Researcher: The target is chemotaxis protein CheW from Marivita: MTHNTLTNILTFRLGTEKLAIPAEYLREILEMVPVTRVPQASSFATGLINVRGVVVPLTDLRVALQIPRTAPTEDTRVLVLEIMLGEEKSTVAVLADQVEEVTTISRKEIGDVPPVGSPWPPEFVLGVGQLREEFVMLPDLQTIFKTYSAADAAKEKVAA
The starting binder is: MEIIRDRETGIIYVVYDGRELRRRKDVTIPDPETDEEYLPSELDEYVERERAKGVRVILIDIR

Folding the sequences together gives this model.
């Protein structure tokens, strides 16, 4: 007998927004580390970090999600993720203003983003759920990274 | 703080509060499925043992 599927999620903050990603995407969580800036850095992809000898791009989801950016604090964390981009698994890093918890959410608790009044671009959101009376937003990481990778490639062609 | 098993993926999540573990050495991390509890000093051995079985283990320090 199979129960309804529960998904393990990591919750974190970007500004005042509570977000969740599948916990299985996580490789590790780091404190803020030195960022190597690159000549063609963008607001989304601000630089590179060294994760135990591996060079990983550091990105800021607040850019895609239209969330005001703030300076790093002692609570700032770097989420090192493995996600599928197209047919290849990629290691990327995202900023979190604060990490909160690992918990579960039922698929029944996840609804569509309202078409009107939503503060986020709807193409970058998989859905909105509720945890203990608090809304949580599930970003579409794959679509975000695909969109901003394509934009960066177009900038490279122009610069060249 | 606890050990969480994802039955669909087989992944084990070791979720802990690093500030609490640094403050108190007598706090344990429970595994609700086995009723065992682990001291912070025992976590490395636990993780190595599970990884030796081919299990993906992800450590999550929430604070």
């Amino acid at each position: 007998m199979t129960h309804n599927t529960l998904t393990n999620i990591l919750t974190f903050r970007l500004g005042t927004e509570k977000l969740a990603i599948p916990a299985e995407y996580l490789r590790e969580i780091l404190e803020m580390v030195p960022v190597t800036r690159v000549p063609q850095a963008s607001s989304f992809a601000t630089g590179l970090i060294n994760v135990r000898g591996v060079v990983v791009p550091l990105t800021d989801l607040r850019v895609a999600l239209q969330i005001p950016r703030t300076a790093p604090t002692e609570d700032t964390r770097v989420l090192v993720l493995e996600i599928m981009l197209g047919e290849e698994k990629s290691t990327v890093a995202v900023l979190a203003d604060q990490v909160e918890e690992v918990t579960t959410i039922s698929r029944k608790e996840i609804g569509d983003v309202p078409p009107v009044g939503s503060p986020w671009p709807p193409e970058f959101v998989l859905g909105v759920g509720q945890l203990r009376e608090e809304f949580v937003m599930l970003p579409d990481l794959q679509t975000i990274f695909k969109t901003y990778s394509a934009a960066d490639a177009a900038k490279e062609k122009v610069a060249a | 703080m606890e050990i969480i098993r994802d039955r669909e993926t087989g992944i084990i999540y070791v979720v802990y509060d690093g500030r609490e573990l640094r403050r108190r050495k007598d706090v344990t991390i429970p595994d609700p499925e086995t009723d065992e509890e682990y001291l912070p000093s025992e976590l490395d051995e636990y993780v190595e043992r599970e990884r030796a079985k081919g299990v993906r283990v992800i450590l999550i320090d929430i604070r």
All structures and binding effects here are model predictions, not experimental findings.

Tell me whether glycine in place of the binder's Ile58 affects binding.

Modeller: It seems to: predicted binding weakens. Ile58 rests against the target's Leu26, and with glycine the binder has no reliable placement. This design may depend on that hydrophobic contact.

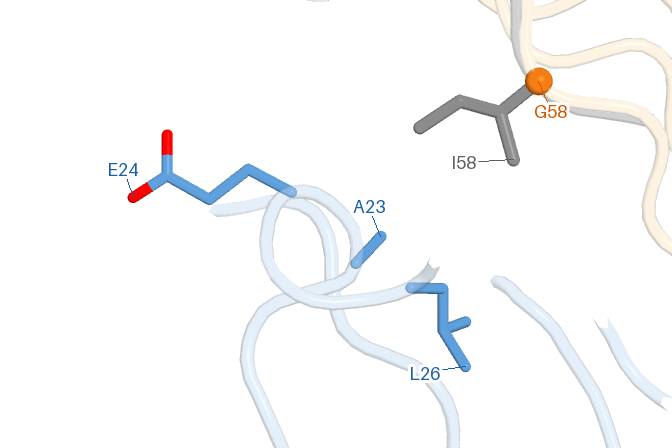
Glycine in place of Ile58 near the target's Ala23, Glu24 and Leu26, with the old side chain gray, the new residue orange and the target blue. In every panel, a dashed line is a polar contact in that particular model; the text counts only contacts that most of the models share.

Researcher: Assume the binder has valine in place of Thr9 and asparagine in place of Asp61. Is binding predicted to drop?

Modeller: No, it's predicted to rise, and this becomes the current lead. Loop residue 9 grazes the target's Glu24 before and after, while Asn61 gains a light touch on the target's Ile29. Shedding a negative charge may suit this acidic surface, but neither mutation can be credited alone.

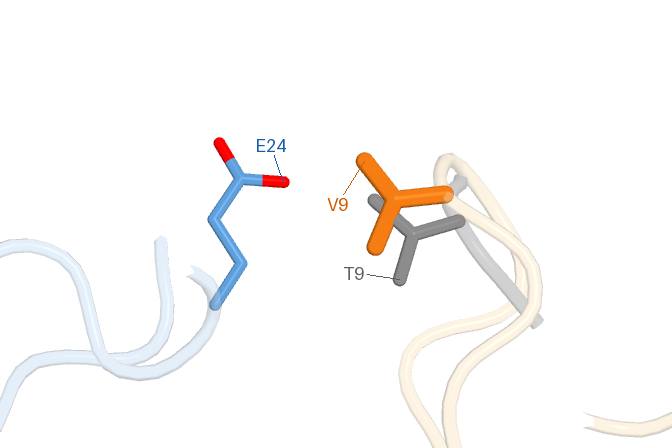
Valine in place of Thr9, beside the target's Glu24.

Researcher: With tyrosine in place of the binder's Ile4, is the design stronger or weaker than the current lead?

Modeller: Weaker, by prediction. Ile4, in the first strand, lies against the target's Val102. Tyrosine makes no lasting contact and the binder sits differently, perhaps because the ring is too bulky.

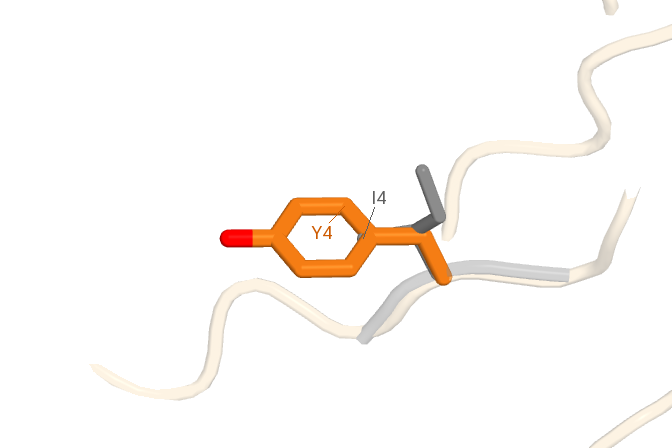
Tyrosine in place of Ile4, with the old binder laid onto the new pose.

Researcher: My colleague thinks glycine in place of Ile58 would weaken the current lead's binding. Is that true?

Modeller: No, this time predicted binding is stronger, and the design takes the lead. Gly58 only brushes the target's Leu26 and Arg27, but the binder's Val9 settles against Glu24, and its Arg22 and Asp44 form salt bridges with the target's Glu31 and Arg52. With Val9 and Asn61 present, removing bulk may let the binder seat better.

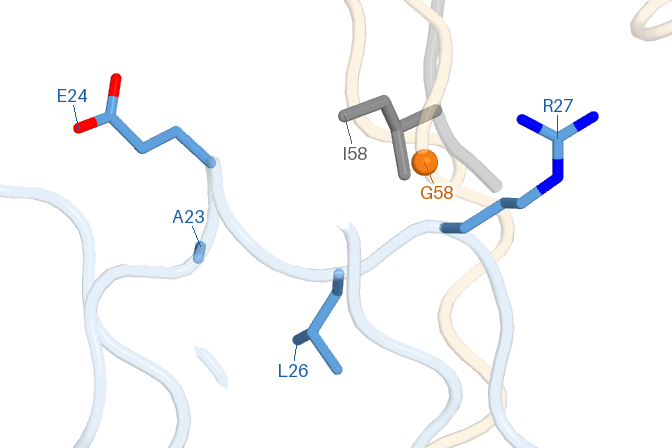
Glycine in place of Ile58, near the target's Ala23, Glu24, Leu26 and Arg27.

Researcher: Do tyrosine in place of Ile62 and valine in place of Arg63, at the binder's tail, affect binding?

Modeller: They seem to: predicted binding weakens sharply. Ile62 lies against the target's Val99, and Arg63 hydrogen-bonds to the backbone of Val99 and Glu100, which valine's side chain cannot do. No dependable pose remains, and either mutation could be responsible.

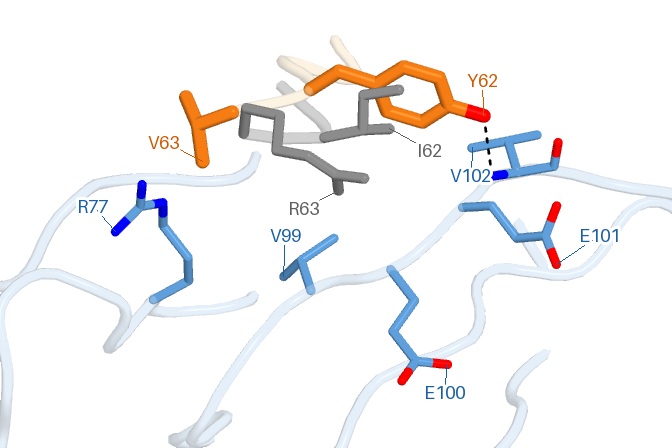
Tyrosine in place of Ile62 and valine in place of Arg63, near the target's Arg77, Val99 and Glu100.

Researcher: Assume valine in place of the binder's Leu59. Does predicted binding drop?

Modeller: Yes, it's predicted to drop. Residue 59, in the last strand, keeps its backbone pairing with the target's Arg27 and Ile29 and now touches Glu28. However, the binder's Asp44 loses its salt bridge to Arg52, suggesting a shift in fit.

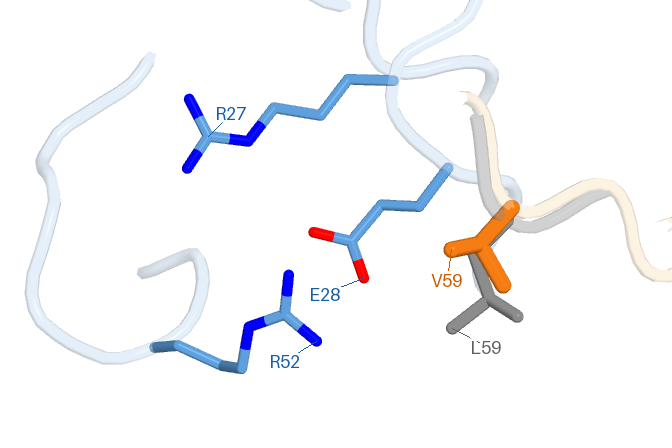
Valine in place of Leu59, near the target's Arg27, Glu28 and Arg52.

Researcher: Is a binder with glutamate in place of Asp6 and alanine in place of Leu59 stronger or weaker?

Modeller: Much weaker in the prediction, with no clear docking position. Asp6 hydrogen-bonds to the target's Asn8, and glutamate may overreach. Alanine may support the strand pairing less well than leucine. Their effects can't be separated.

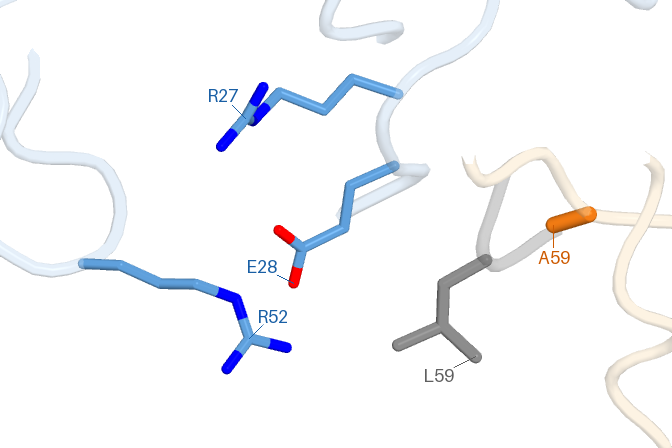
Alanine in place of Leu59, laid onto the earlier pose near the target's Arg27, Glu28 and Arg52.

Researcher: Is my colleague right that arginine in place of the binder's Gly58 binds more poorly?

Modeller: Yes, according to the model. Arginine brings positive charge close to the target's Arg27, probably causing repulsion. The binder's Ile4 gains contact with Val102, but its Ile11 and Tyr13 stop nestling against Glu24, and its Asp44 loses Arg52.

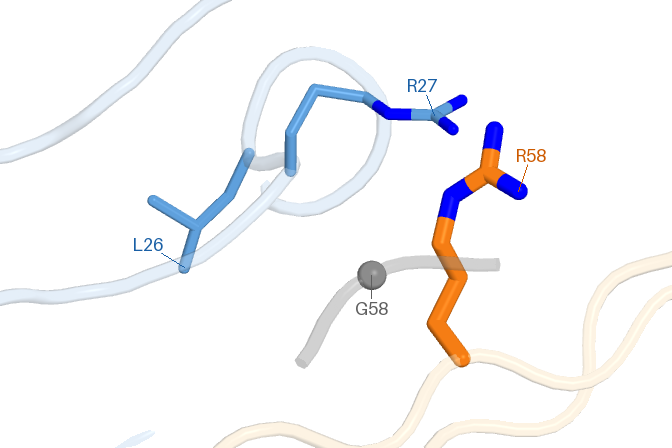
Arginine in place of Gly58, beside the target's Leu26 and Arg27.

Researcher: Tell me whether valine in place of the binder's Arg63 matters by itself.

Modeller: It seems to: predicted binding falls steeply. Valine touches the target's Arg77 and Gln98 and pairs with Val99 through its backbone, while the binder's Asn61 presses against Ile29. These gains apparently cannot replace arginine's hydrogen bonds to the target's Arg77, Val99 and Glu100.

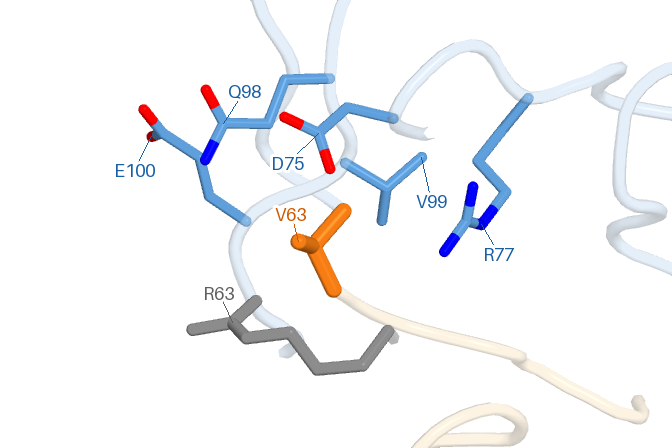
Valine in place of Arg63, near the target's Arg77, Gln98, Val99 and Glu100.

Researcher: Assume the binder has phenylalanine in place of Tyr13 and isoleucine in place of Leu59. Is a drop predicted?

Modeller: Yes, a large one, and the pose becomes uncertain. Tyr13, in the second strand, contacts the target's Asn8, Ala23 and Glu24 and hydrogen-bonds to Glu24's backbone. Phenylalanine lacks the hydroxyl for that bond, though isoleucine may also disturb the strand pairing.

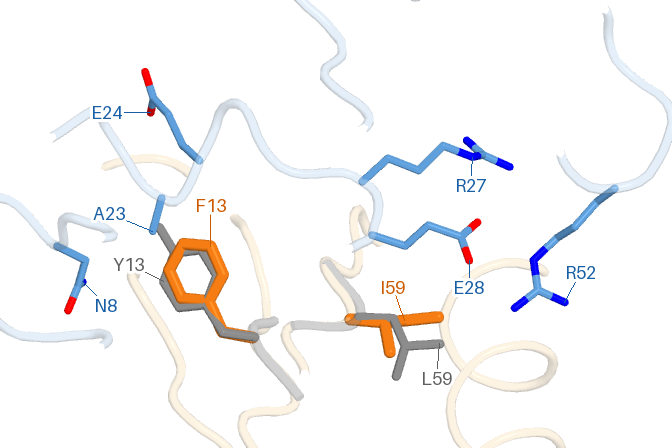
Phenylalanine in place of Tyr13 and isoleucine in place of Leu59, near the target's Asn8, Glu24, Arg27 and Glu28.

Researcher: Which describes alanine in place of the binder's Asn61: stronger or weaker?

Modeller: Far weaker, as modelled, with no settled placement. Asn61 only skims the target's Ile29 and Val99, so its contacts don't explain a loss this large.

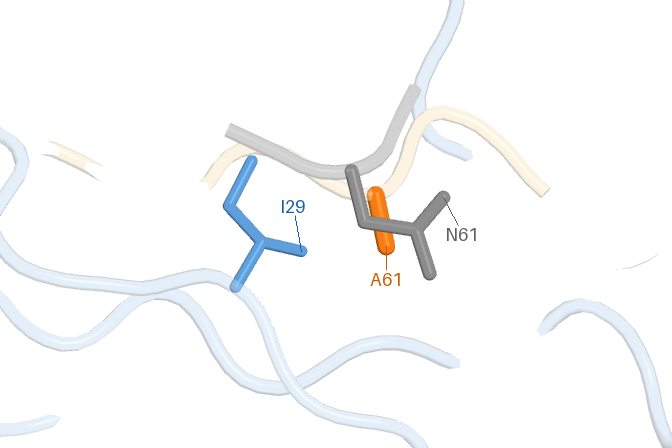
Alanine in place of Asn61, beside the target's Ile29.

Researcher: My colleague expects poorer binding with tryptophan in place of the binder's Tyr13. Is that so?

Modeller: Yes, predicted binding is much poorer, and no convincing pose emerges. Tryptophan is larger and lacks the hydroxyl, so it probably cannot reproduce tyrosine's fit against the target's Ala23 and Glu24.

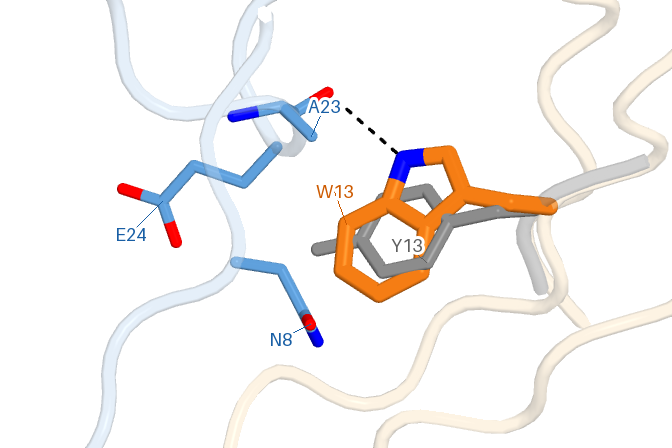
Tryptophan in place of Tyr13, near the target's Asn8, Ala23 and Glu24.

Researcher: Do aspartate in place of Val57 and arginine in place of Asn61, in the binder's last strand, affect binding?

Modeller: They seem to: predicted binding weakens greatly, leaving the placement unresolved. Val57 grazes the target's Arg27, and Asn61 its Ile29 and Val99. Either new charge might unsettle the pairing strand, but the slight original contacts explain little.

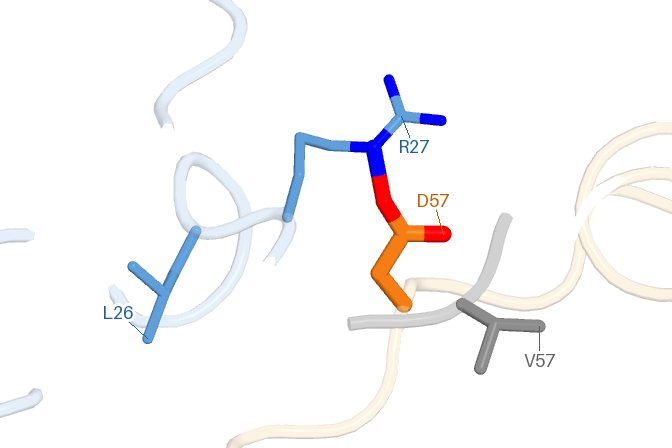
Aspartate in place of Val57, near the target's Leu26 and Arg27.

Researcher: Assume methionine in place of the binder's Leu59. Is binding expected to drop?

Modeller: Yes, it's expected to drop. The backbone bond to the target's Arg27 survives, but that to Ile29 goes, and the binder's Ile60 also loses Ile29. Leucine's shape may position this strand better than methionine's or valine's.

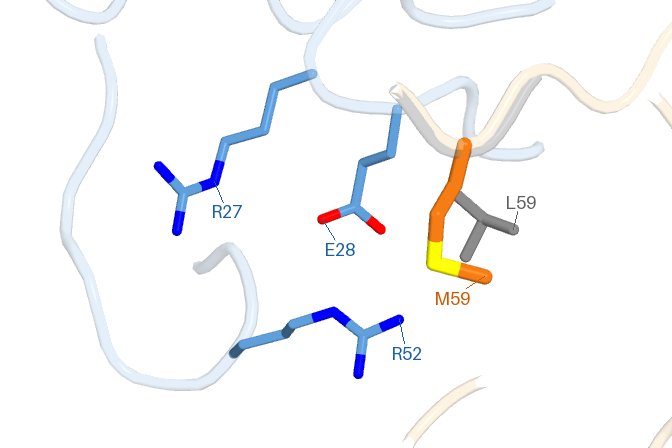
Methionine in place of Leu59, near the target's Arg27, Glu28 and Arg52.

Researcher: Does alanine in place of the binder's Ile11 make it stronger or weaker?

Modeller: Stronger, by prediction, so this becomes the current lead. Alanine gives up Ile11's contact with the target's Glu24, but the binder's Arg56 now lies against that glutamate and no longer sits near the target's Lys89. Trimming residue 11 may give arginine room for a more favorable position.

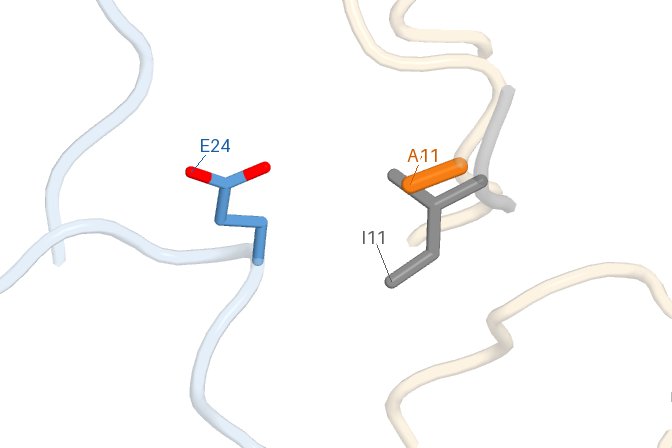
Alanine in place of Ile11, beside the target's Glu24.

Researcher: Is it true, as my colleague thinks, that lysine in place of Glu2 and methionine in place of Leu21 weaken the binder's hold?

Modeller: No, predicted binding is comparable, and the current lead stays. Neither position has lasting contact with the target, before or after.

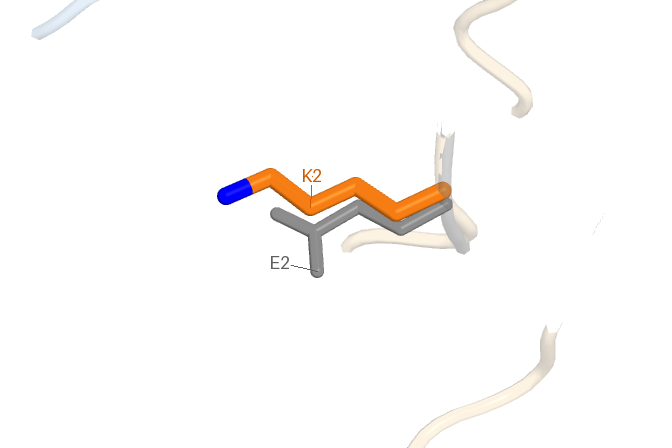
Lysine in place of Glu2, with no target residue close enough to draw.

Researcher: Tell me whether aspartate in place of the binder's Glu8 and lysine in place of its Arg51 affect binding.

Modeller: They seem to: predicted binding weakens. Glu8 touches the target's Thr5, while Arg51, on the second helix, lies along the target's Arg27 and hydrogen-bonds to its backbone despite their like charges. Both replacements keep the charge but lose contact, perhaps through shorter reach, and either may be to blame. The binder's Asp44 also loses Arg52, and its Arg56 no longer lies against Glu24.

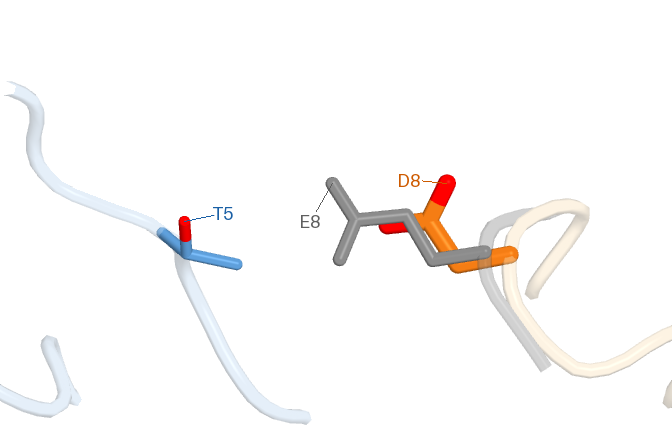
Aspartate in place of Glu8, near the target's Thr5.

Researcher: Assume only methionine in place of the binder's Leu21. Does predicted binding drop?

Modeller: No, it's predicted to stay level, and the current lead stands. Neither side chain at this first-helix position engages the target steadily.

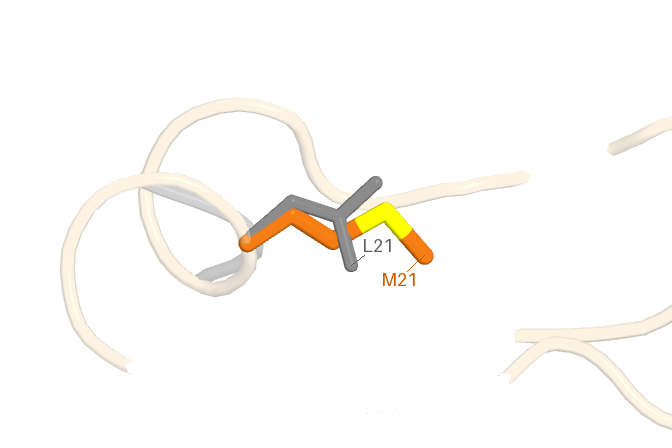
Methionine in place of Leu21, with no target residue close enough to draw.

Researcher: Which design is best overall?

Modeller: The one carrying Val9, Ala11, Gly58 and Asn61. It has a confidently modelled interface and is predicted to bind far better than the starting binder. Its sequence is: MEIIRDREVGAIYVVYDGRELRRRKDVTIPDPETDEEYLPSELDEYVERERAKGVRVGLINIR

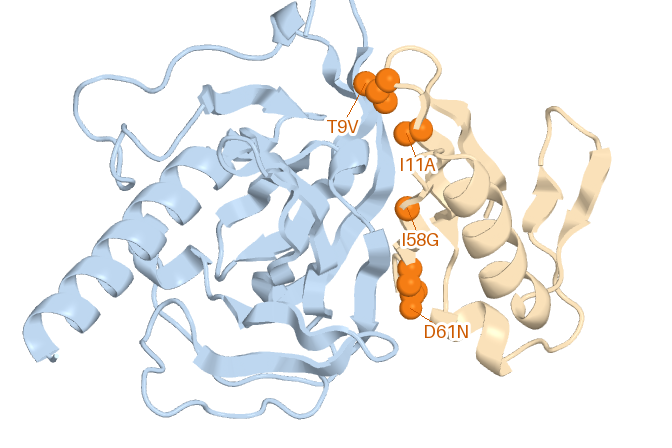
The final complex, with the target pale blue, the binder pale orange and side chains that differ from the start as orange spheres.

Researcher: What does this target want from a binder?

Modeller: The predictions favor a strand that pairs with the backbone of the target's Arg27 and Ile29, with leucine at binder position 59 and asparagine at 61. The binder's hydrophobic Val15, Ile60 and Ile62 cover the target's Leu26, Ile29, Val99 and Val102. Tyrosine is favored at binder position 13, offering a ring and a hydroxyl to the target's Glu24, and arginine at 63.

Around these, the binder's Arg19, Arg22 and Asp44 meet opposite charges on the target's Asp75, Glu31 and Arg52. Its Asp6, Arg51 and Arg56 supply hydrogen bonds.

Small residues are favored at binder positions 11 and 58, though glycine at 58 helps only with Val9 and Asn61 present. The predictions argue against arginine at 58, tyrosine at 4, tryptophan at 13, alanine at 61, valine at 63, and even conservative replacements for Leu59.